# Shaping a nanobody against a CdiI immunity protein domain

A tryptophan set among glutamates on a helix was the landmark of the site addressed here. The target was a CdiI immunity protein domain-containing protein, possibly represented by just one domain, and the binder was a nanobody of 114 residues. All structures and outcomes came from computation, and none was measured at the bench.

Target sequence: MSIYSNIDKYIDYFSNTNREFCIIVSGYPEYEDELYNFIDEVYKSDLLKKDYRPYLESLEDSEELFNIIGTEEIIEYIDMADFETVKALLTYYVRWHRFDDEAWEWVAETGIFFKLLNRIKEIVG

Starting nanobody: QVQLVESGGGLVQAEGSLRLSCLVSGDTFSSTLLGWYRQAPGKQREFVARILSSGKTRYADSVRGRFTISKDNSKKTLYLQMGSLQPEDTAVYYCRLFGFGSYWGQGTQVTVSS

Co-folded model of the target and the binder:
């Protein structure tokens, strides 16, 4: 099943930012199955923008984007983003796990995954 | 440009207390994720505590119940109140601010003597 057919399920999943998205086992995060399924479906979909970094760097407002520090400002930025930029941002945050294995938890807890999915639904739906 | 300046580290006896501060320059303090990390000699940097813009907090298991993270938006300052300190808490403590990228302070040394 495509991530698009499951988008409402994942929007509902990420809508509860108080959810315990992972637990720490032997010093490492173990995420809930629903979150692993979401990540897997992103990797298997056309939402994964493999050239996301050069794409984001090429944007007219790239300097403004890369200087955004606050979480609420990122959420506001996503609200105005077009589809290619949303895909690049989704990929950016999904791949942050390579640098911080707890990244998916704080991305989920801040509402960024929720906002990205809602924005995708607004654009495609 | 964002700058993070930690202070409040030092030498303390076991079972003692310290309060670390991190002054954040810039406009985004209240709207961002902030945290404390530490690096002991010969070890990798590890998570200590995090506070969301909403005020929700999270702690590493090794410090839960002994450390308290808090912030004062008007002073643009993140705090770590450390109680019941043990020699294993000896480390350089780093303030971290997360936005689109992530930002680190230079660190403050905490040394807990037995």
């Amino acid at each position: 099943m495509s991530i698009y057919s499951n988008i409402d399920k994942y929007i509902d999943y990420f809508s509860n930012t108080n959810r315990e998205f992972c637990i720490i086992v032997s010093g490492y995060p173990e995420y809930e199955d629903e979150l692993y399924n979401f990540i897997d479906e992103v990797y298997k979909s056309d939402l994964l923008k493999k050239d996301y970094r050069p794409y984001l760097e090429s944007l007219e407002d790239s300097e403004e984007l890369f200087n955004i520090i606050g979480t609420e400002e990122i959420i506001e930025y996503i609200d105005m983003a077009d589809f290619e930029t949303v895909k690049a941002l989704l990929t950016y945050y999904v791949r942050w796990h390579r640098f911080d294995d707890e990244a998916w938890e704080w991305v989920a807890e801040t509402g960024i995954f929720f906002k990205l999915l809602n924005r995708i639904k607004e654009i495609v739906g | 440009q964002v700058q993070l300046v930690e202070s409040g580290g030092g030498l303390v006896q076991a079972e003692g207390s310290l309060r670390l501060s991190c002054l954040v320059s810039g406009d985004t303090f209240s709207s961002t994720l902030l945290g404390w990390y530490r690096q002991a000699p010969g070890k990798q940097r590890e998570f200590v505590a995090r506070i969301l813009s909403s005020g929700k907090t999270r702690y590493a298991d090794s410090v839960r119940g002994r450390f308290t993270i808090s912030k004062d938006n008007s002073k643009k300052t993140l705090y770590l109140q450390m109680g019941s300190l043990q020699p294993e808490d000896t480390a350089v403590y780093y303030c971290r601010l997360f936005g689109f990228g992530s930002y680190w302070g230079q660190g403050t040394q905490v040394t807990v003597s037995s």

Numbering runs sequentially along each chain and follows no antibody scheme. In the starting model, that tryptophan, target W106, touched the nanobody's L33, R50 and F98, while nearby E102, E105 and E109 paired with basic residues of CDR2. CDR1 and CDR3 met the target loop from I68 to G70, and the nanobody's F100 lay among target L65, F66, I74, L89 and Y92. Each step was compared with its parent, the best design up to that point.

## S to T at position 31

Replacing S with T at position 31 in CDR1 was predicted to be harmless, though no improvement. The serine had formed a main-chain hydrogen bond with target T71, rested against E72 and hydrogen-bonded to E73. Threonine still engaged T71 and E72 but lost the bond to E73, which apparently mattered little. The parent was kept.

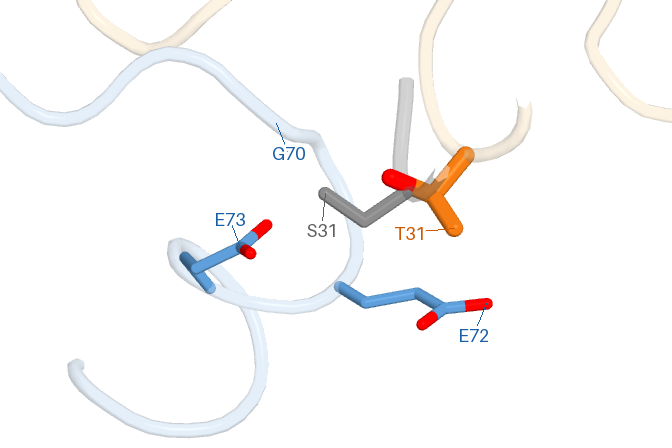
S to T at position 31 near target G70, E72 and E73, with the old side chain gray, the new one orange and target residues blue. These views use one predicted model apiece and draw its polar contacts as dashes; the discussion ignores those that don't recur across predictions.

## K to R at position 56

With K to R at position 56 in CDR2, predicted affinity stayed about level. Lysine had bonded to the backbone of target T17 and made a salt bridge with E109, whereas arginine simply lay against N18. In CDR1, S31 also lost its bond to target E73 and T32 its contact with G70. The contacts did not explain why these losses cost so little. Lysine stayed.

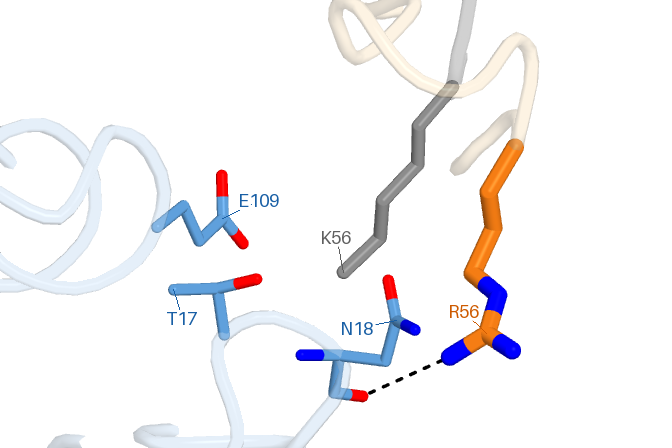
K to R at position 56, with target T17, N18 and E109.

## S to K at position 31 and R to H at position 50

Combining S to K at position 31 with R to H at position 50 was predicted to be harmful, and the variant could not be placed reliably on the target. In CDR2, R50 had bridged to target E102 and E105 while lying against W106. Histidine, shorter and mostly uncharged, would be a poor substitute there, but lysine might also have disturbed the fit beside target T71. Neither could be blamed alone, and both were dropped.

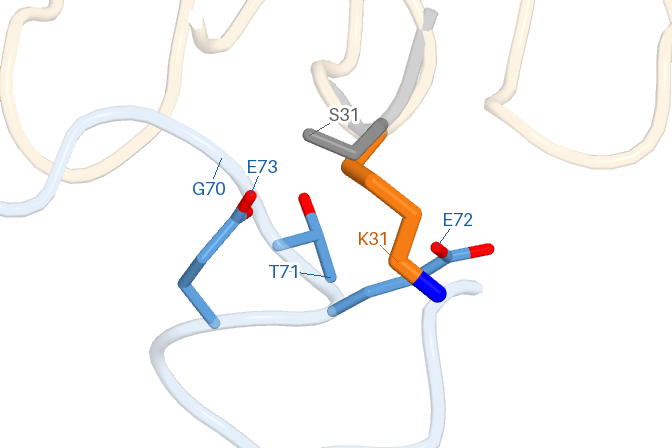
S to K at position 31, laid onto the parent's pose beside target G70, T71, E72 and E73.

## L to Y at position 52 and L to V at position 97

Predicted affinity rose with L to Y at position 52 in CDR2 and L to V at position 97 in CDR3. L52 had touched only target E109. Tyrosine spread across W106, E109 and T110 and hydrogen-bonded to E105, a plausible match for a surface both aromatic and acidic. Valine kept leucine's contact with target I69. In CDR1, T28 gained contact with target E73, while T32 left G70. The credit could not be divided, and both replacements passed into the new parent.

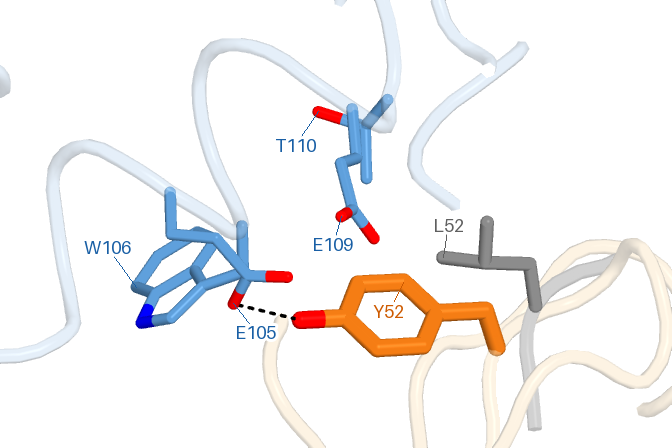
L to Y at position 52, with target E105, W106, E109 and T110.

## L to Y at position 33 and G to E at position 99

Together, L to Y at position 33 in CDR1 and G to E at position 99 in CDR3 were predicted to be severely damaging. No dependable binding mode emerged. L33 had rested on target W106, and G99 had just grazed I68, I69 and I74. Tyrosine may have crowded the tryptophan, or glutamate may have forced a charge into a tight, nonpolar space. The pair was discarded.

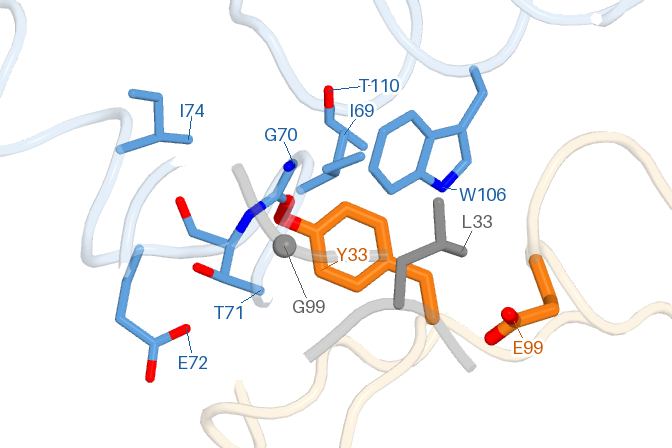
L to Y at position 33 and G to E at position 99, with target I69, G70, T71, E72, I74, W106 and T110.

## V to F at position 97

V to F at position 97 made predicted affinity fall sharply. Valine had sat against target I69, but with phenylalanine the complex became too uncertain to read contacts from. The ring was probably too large for this spot at the base of CDR3, so valine remained.

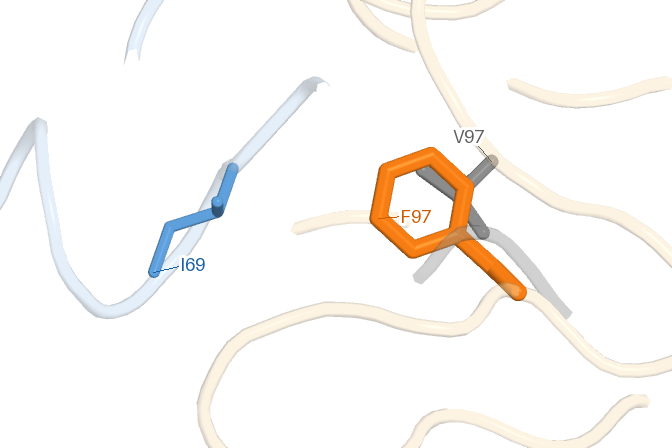
V to F at position 97, beside target I69.

## R to K at position 58

R to K at position 58 in CDR2 was predicted to be helpful. Both side chains lay against target E105 and formed salt bridges with E105 and E109, so the contacts offered no explanation. The slimmer lysine may have fitted more comfortably while keeping the charge. This variant became the parent.

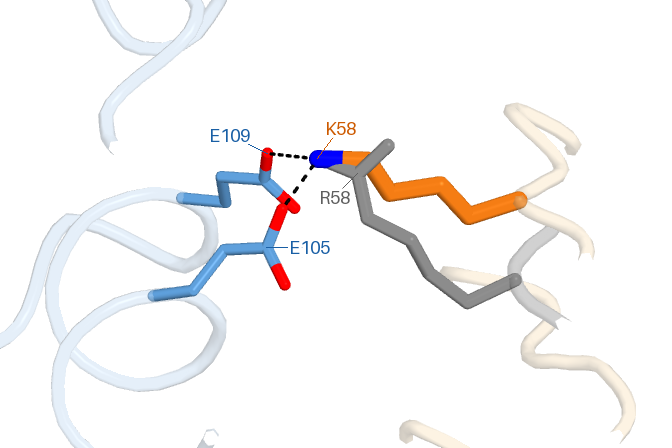
R to K at position 58, with target E105 and E109.

## F to W at position 98

The replacement of F with W at position 98 in CDR3 was predicted to be very harmful. Phenylalanine had pressed against target W106, and the tryptophan variant found no convincing orientation. Aromatic character was apparently not enough, perhaps because the larger indole lacked room. F98 was retained.

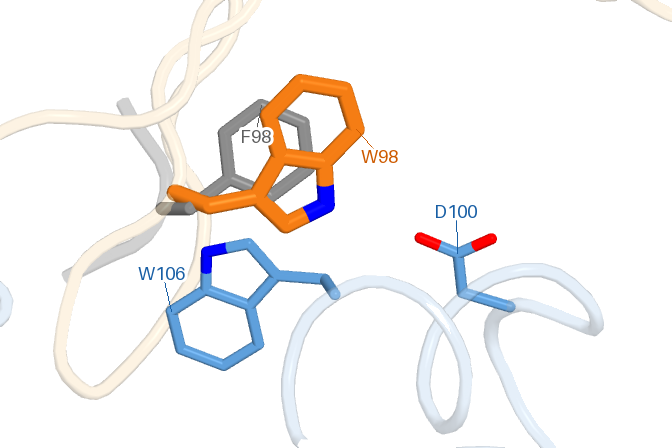
F to W at position 98, with target D100 and W106.

## T to V at position 28 and L to S at position 33

Predicted affinity fell steeply when T to V at position 28 accompanied L to S at position 33, leaving no trustworthy model of the complex. In the parent, these CDR1 residues had touched target E73 and W106, respectively. Valine removed a hydroxyl near an acidic residue, and serine removed nonpolar bulk from beside the tryptophan. Either could have been responsible, and neither was kept.

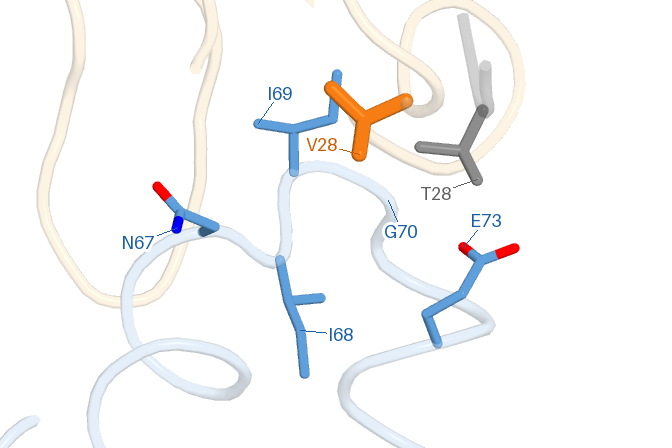
T to V at position 28, laid onto the parent's pose near target N67, I68, I69, G70 and E73.

## S to L at position 102

S to L at position 102 in CDR3 was predicted to be highly damaging. Serine had touched target W96, which might seem an inviting partner for leucine, yet the variant had no well-defined placement. The extra bulk may have clashed or reshaped the loop. The parent stood.

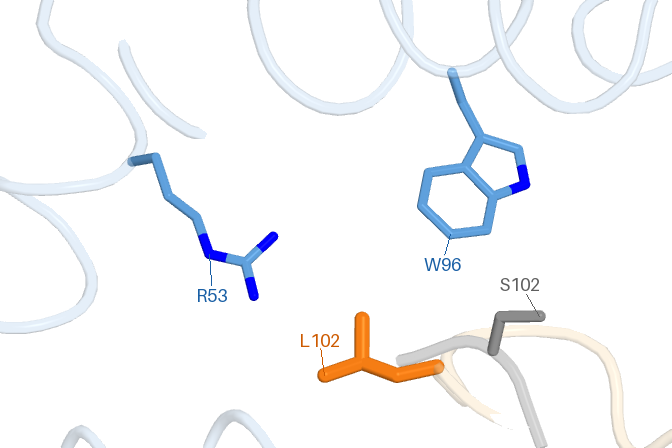
S to L at position 102, laid onto the parent's pose near target R53 and W96.

## G to T at position 101

G to T at position 101 in CDR3 was predicted to be strongly advantageous. Glycine had only brushed target F66 and Y92, whereas threonine sat firmly against F66. Elsewhere, the nanobody's R50 added a salt bridge to target E109, and V97 eased away from I69. A small branched side chain plausibly filled a gap and stiffened the loop next to F100. T101 was carried forward.

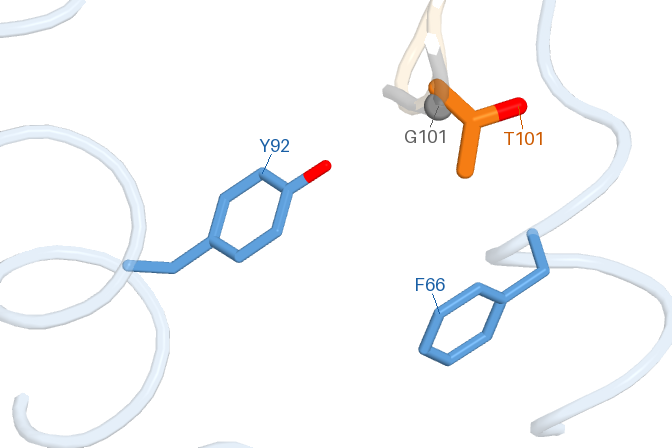
G to T at position 101, with target F66 and Y92.

## V to L at position 97

V to L at position 97, restoring the starting residue, lowered predicted affinity. Leucine regained the contact with target I69 that valine now scarcely made. However, the nanobody's T28 shifted from target E73 to I69, and its Y103 lost a hydrogen bond to the backbone of target F66. As with phenylalanine, a larger side chain seemed to disturb the surrounding fit. Valine was kept.

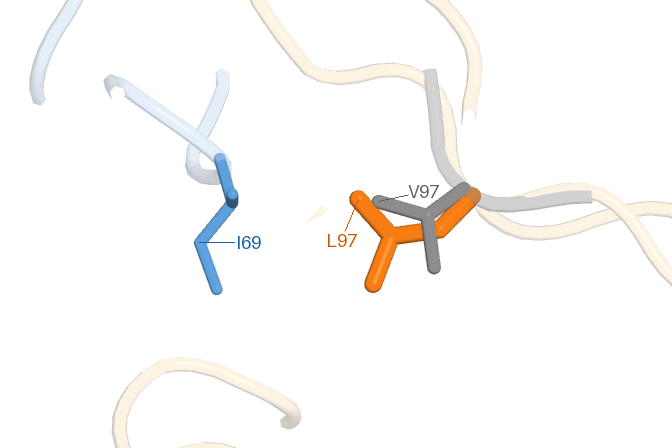
V to L at position 97, beside target I69.

## L to I at position 33

Even the conservative L to I at position 33 was predicted to be harmful. Isoleucine touched target T110 in place of W106. The nanobody's R50 lost its bridge to E109, and K56 its bond to the T17 backbone. New contacts from Y52 to target E105, K56 to E109 and V97 to I69 did not compensate. Leucine's shape apparently suited the tryptophan better, and it stayed.

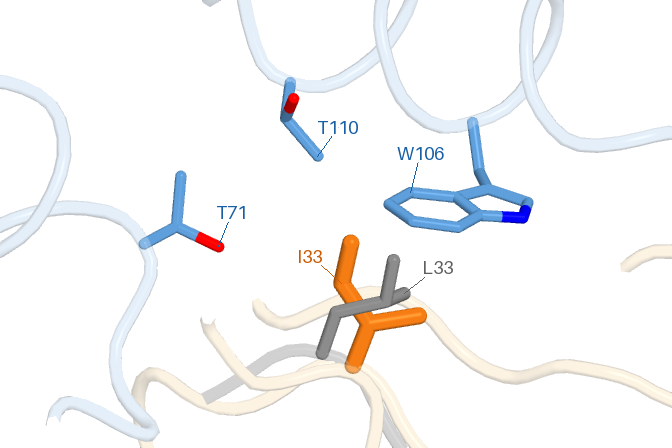
L to I at position 33, with target T71, W106 and T110.

## T to V at position 28 and F to A at position 98

T to V at position 28, paired with F to A at position 98, brought a large fall in predicted affinity and no credible binding geometry. T28 had touched target E73, and F98 had covered part of W106. Removing that ring was a plausible cause, but the valine was never tested alone and could have contributed. Both were rejected.

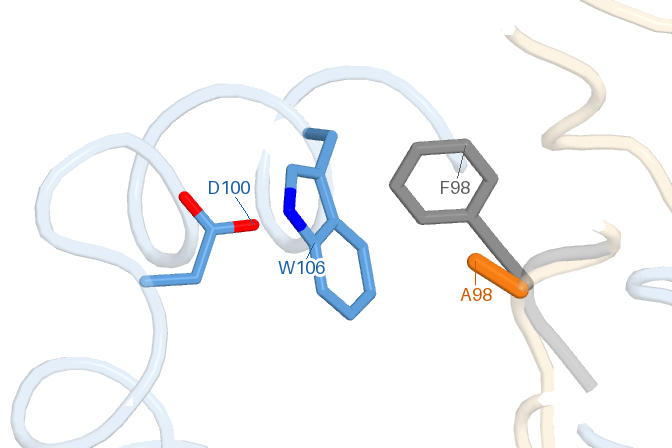
F to A at position 98, laid onto the parent's pose near target D100 and W106.

## R to S at position 50

R to S at position 50 was predicted to be severely harmful, and the model no longer settled on an interface. Arginine had linked target E102, E105 and E109 while lying against W106. Serine had neither the charge nor the reach to do this, a reading consistent with the earlier histidine variant. R50 remained.

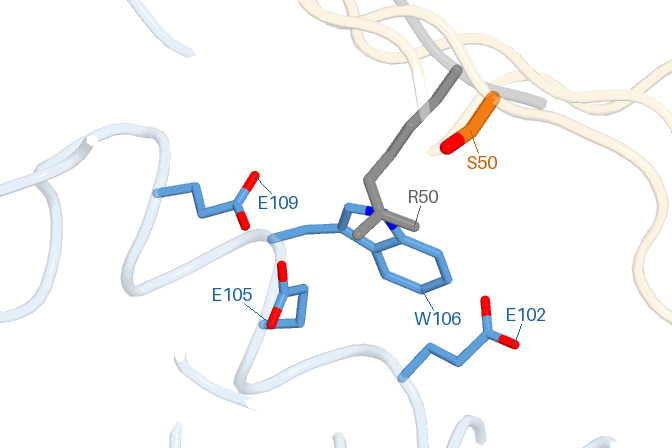
R to S at position 50, with target E102, E105, W106 and E109.

## T to R at position 28 and S to Y at position 31

Introducing T to R at position 28 with S to Y at position 31 was predicted to be very damaging, and the placement became unreliable. The original small residues had fitted against the target stretch from T71 to E73. Although arginine might complement its glutamates, one or both larger side chains probably obstructed the close approach of CDR1. The parent was unchanged.

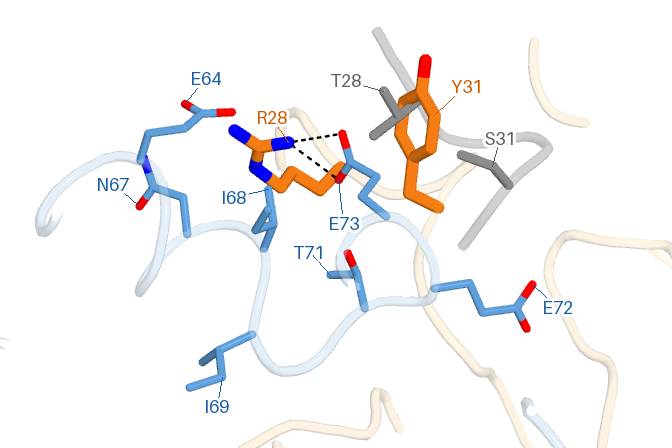
T to R at position 28 and S to Y at position 31, with target E64, N67, I68, I69, T71, E72 and E73.

## The resulting design

The best design carried Y52, K58, V97 and T101. Its predicted affinity was far above that of the starting nanobody, and its interface was modelled with confidence. In that model, Y52 hydrogen-bonded to target E109, and K58 also reached E20.

Final nanobody: QVQLVESGGGLVQAEGSLRLSCLVSGDTFSSTLLGWYRQAPGKQREFVARIYSSGKTKYADSVRGRFTISKDNSKKTLYLQMGSLQPEDTAVYYCRVFGFTSYWGQGTQVTVSS

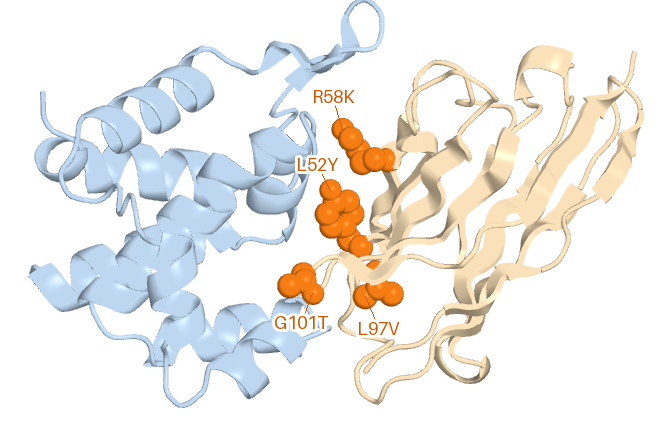
The final complex, with the target pale blue, the nanobody pale orange and side chains that differ from the start as orange spheres.

## What the target wants from a binder

Around target W106, the predictions favored closely fitted nonpolar side chains: leucine at binder position 33 and phenylalanine at 98. Tyrosine at 52 extended this patch, though it was introduced only as part of a pair. The neighboring glutamates called for positive charge, particularly arginine at 50, with lysine preferred at 58 and either residue tolerated at 56.

In CDR3, the models favored compact valine at 97, threonine at 101 against target F66, and serine over leucine at 102. The binder's F100, lodged in the hydrophobic patch and hydrogen-bonded to the main chain of target I68, and its R96, paired with target D100, persisted but were never varied. In CDR1, serine or threonine suited position 31.

The predictions argued against extra bulk at 97, 98 or 102, isoleucine at 33, and loss of the long, charged side chain at 50. More tentatively, since the evidence came from paired replacements, they disfavored large residues at 28 and 31 and glutamate at 99.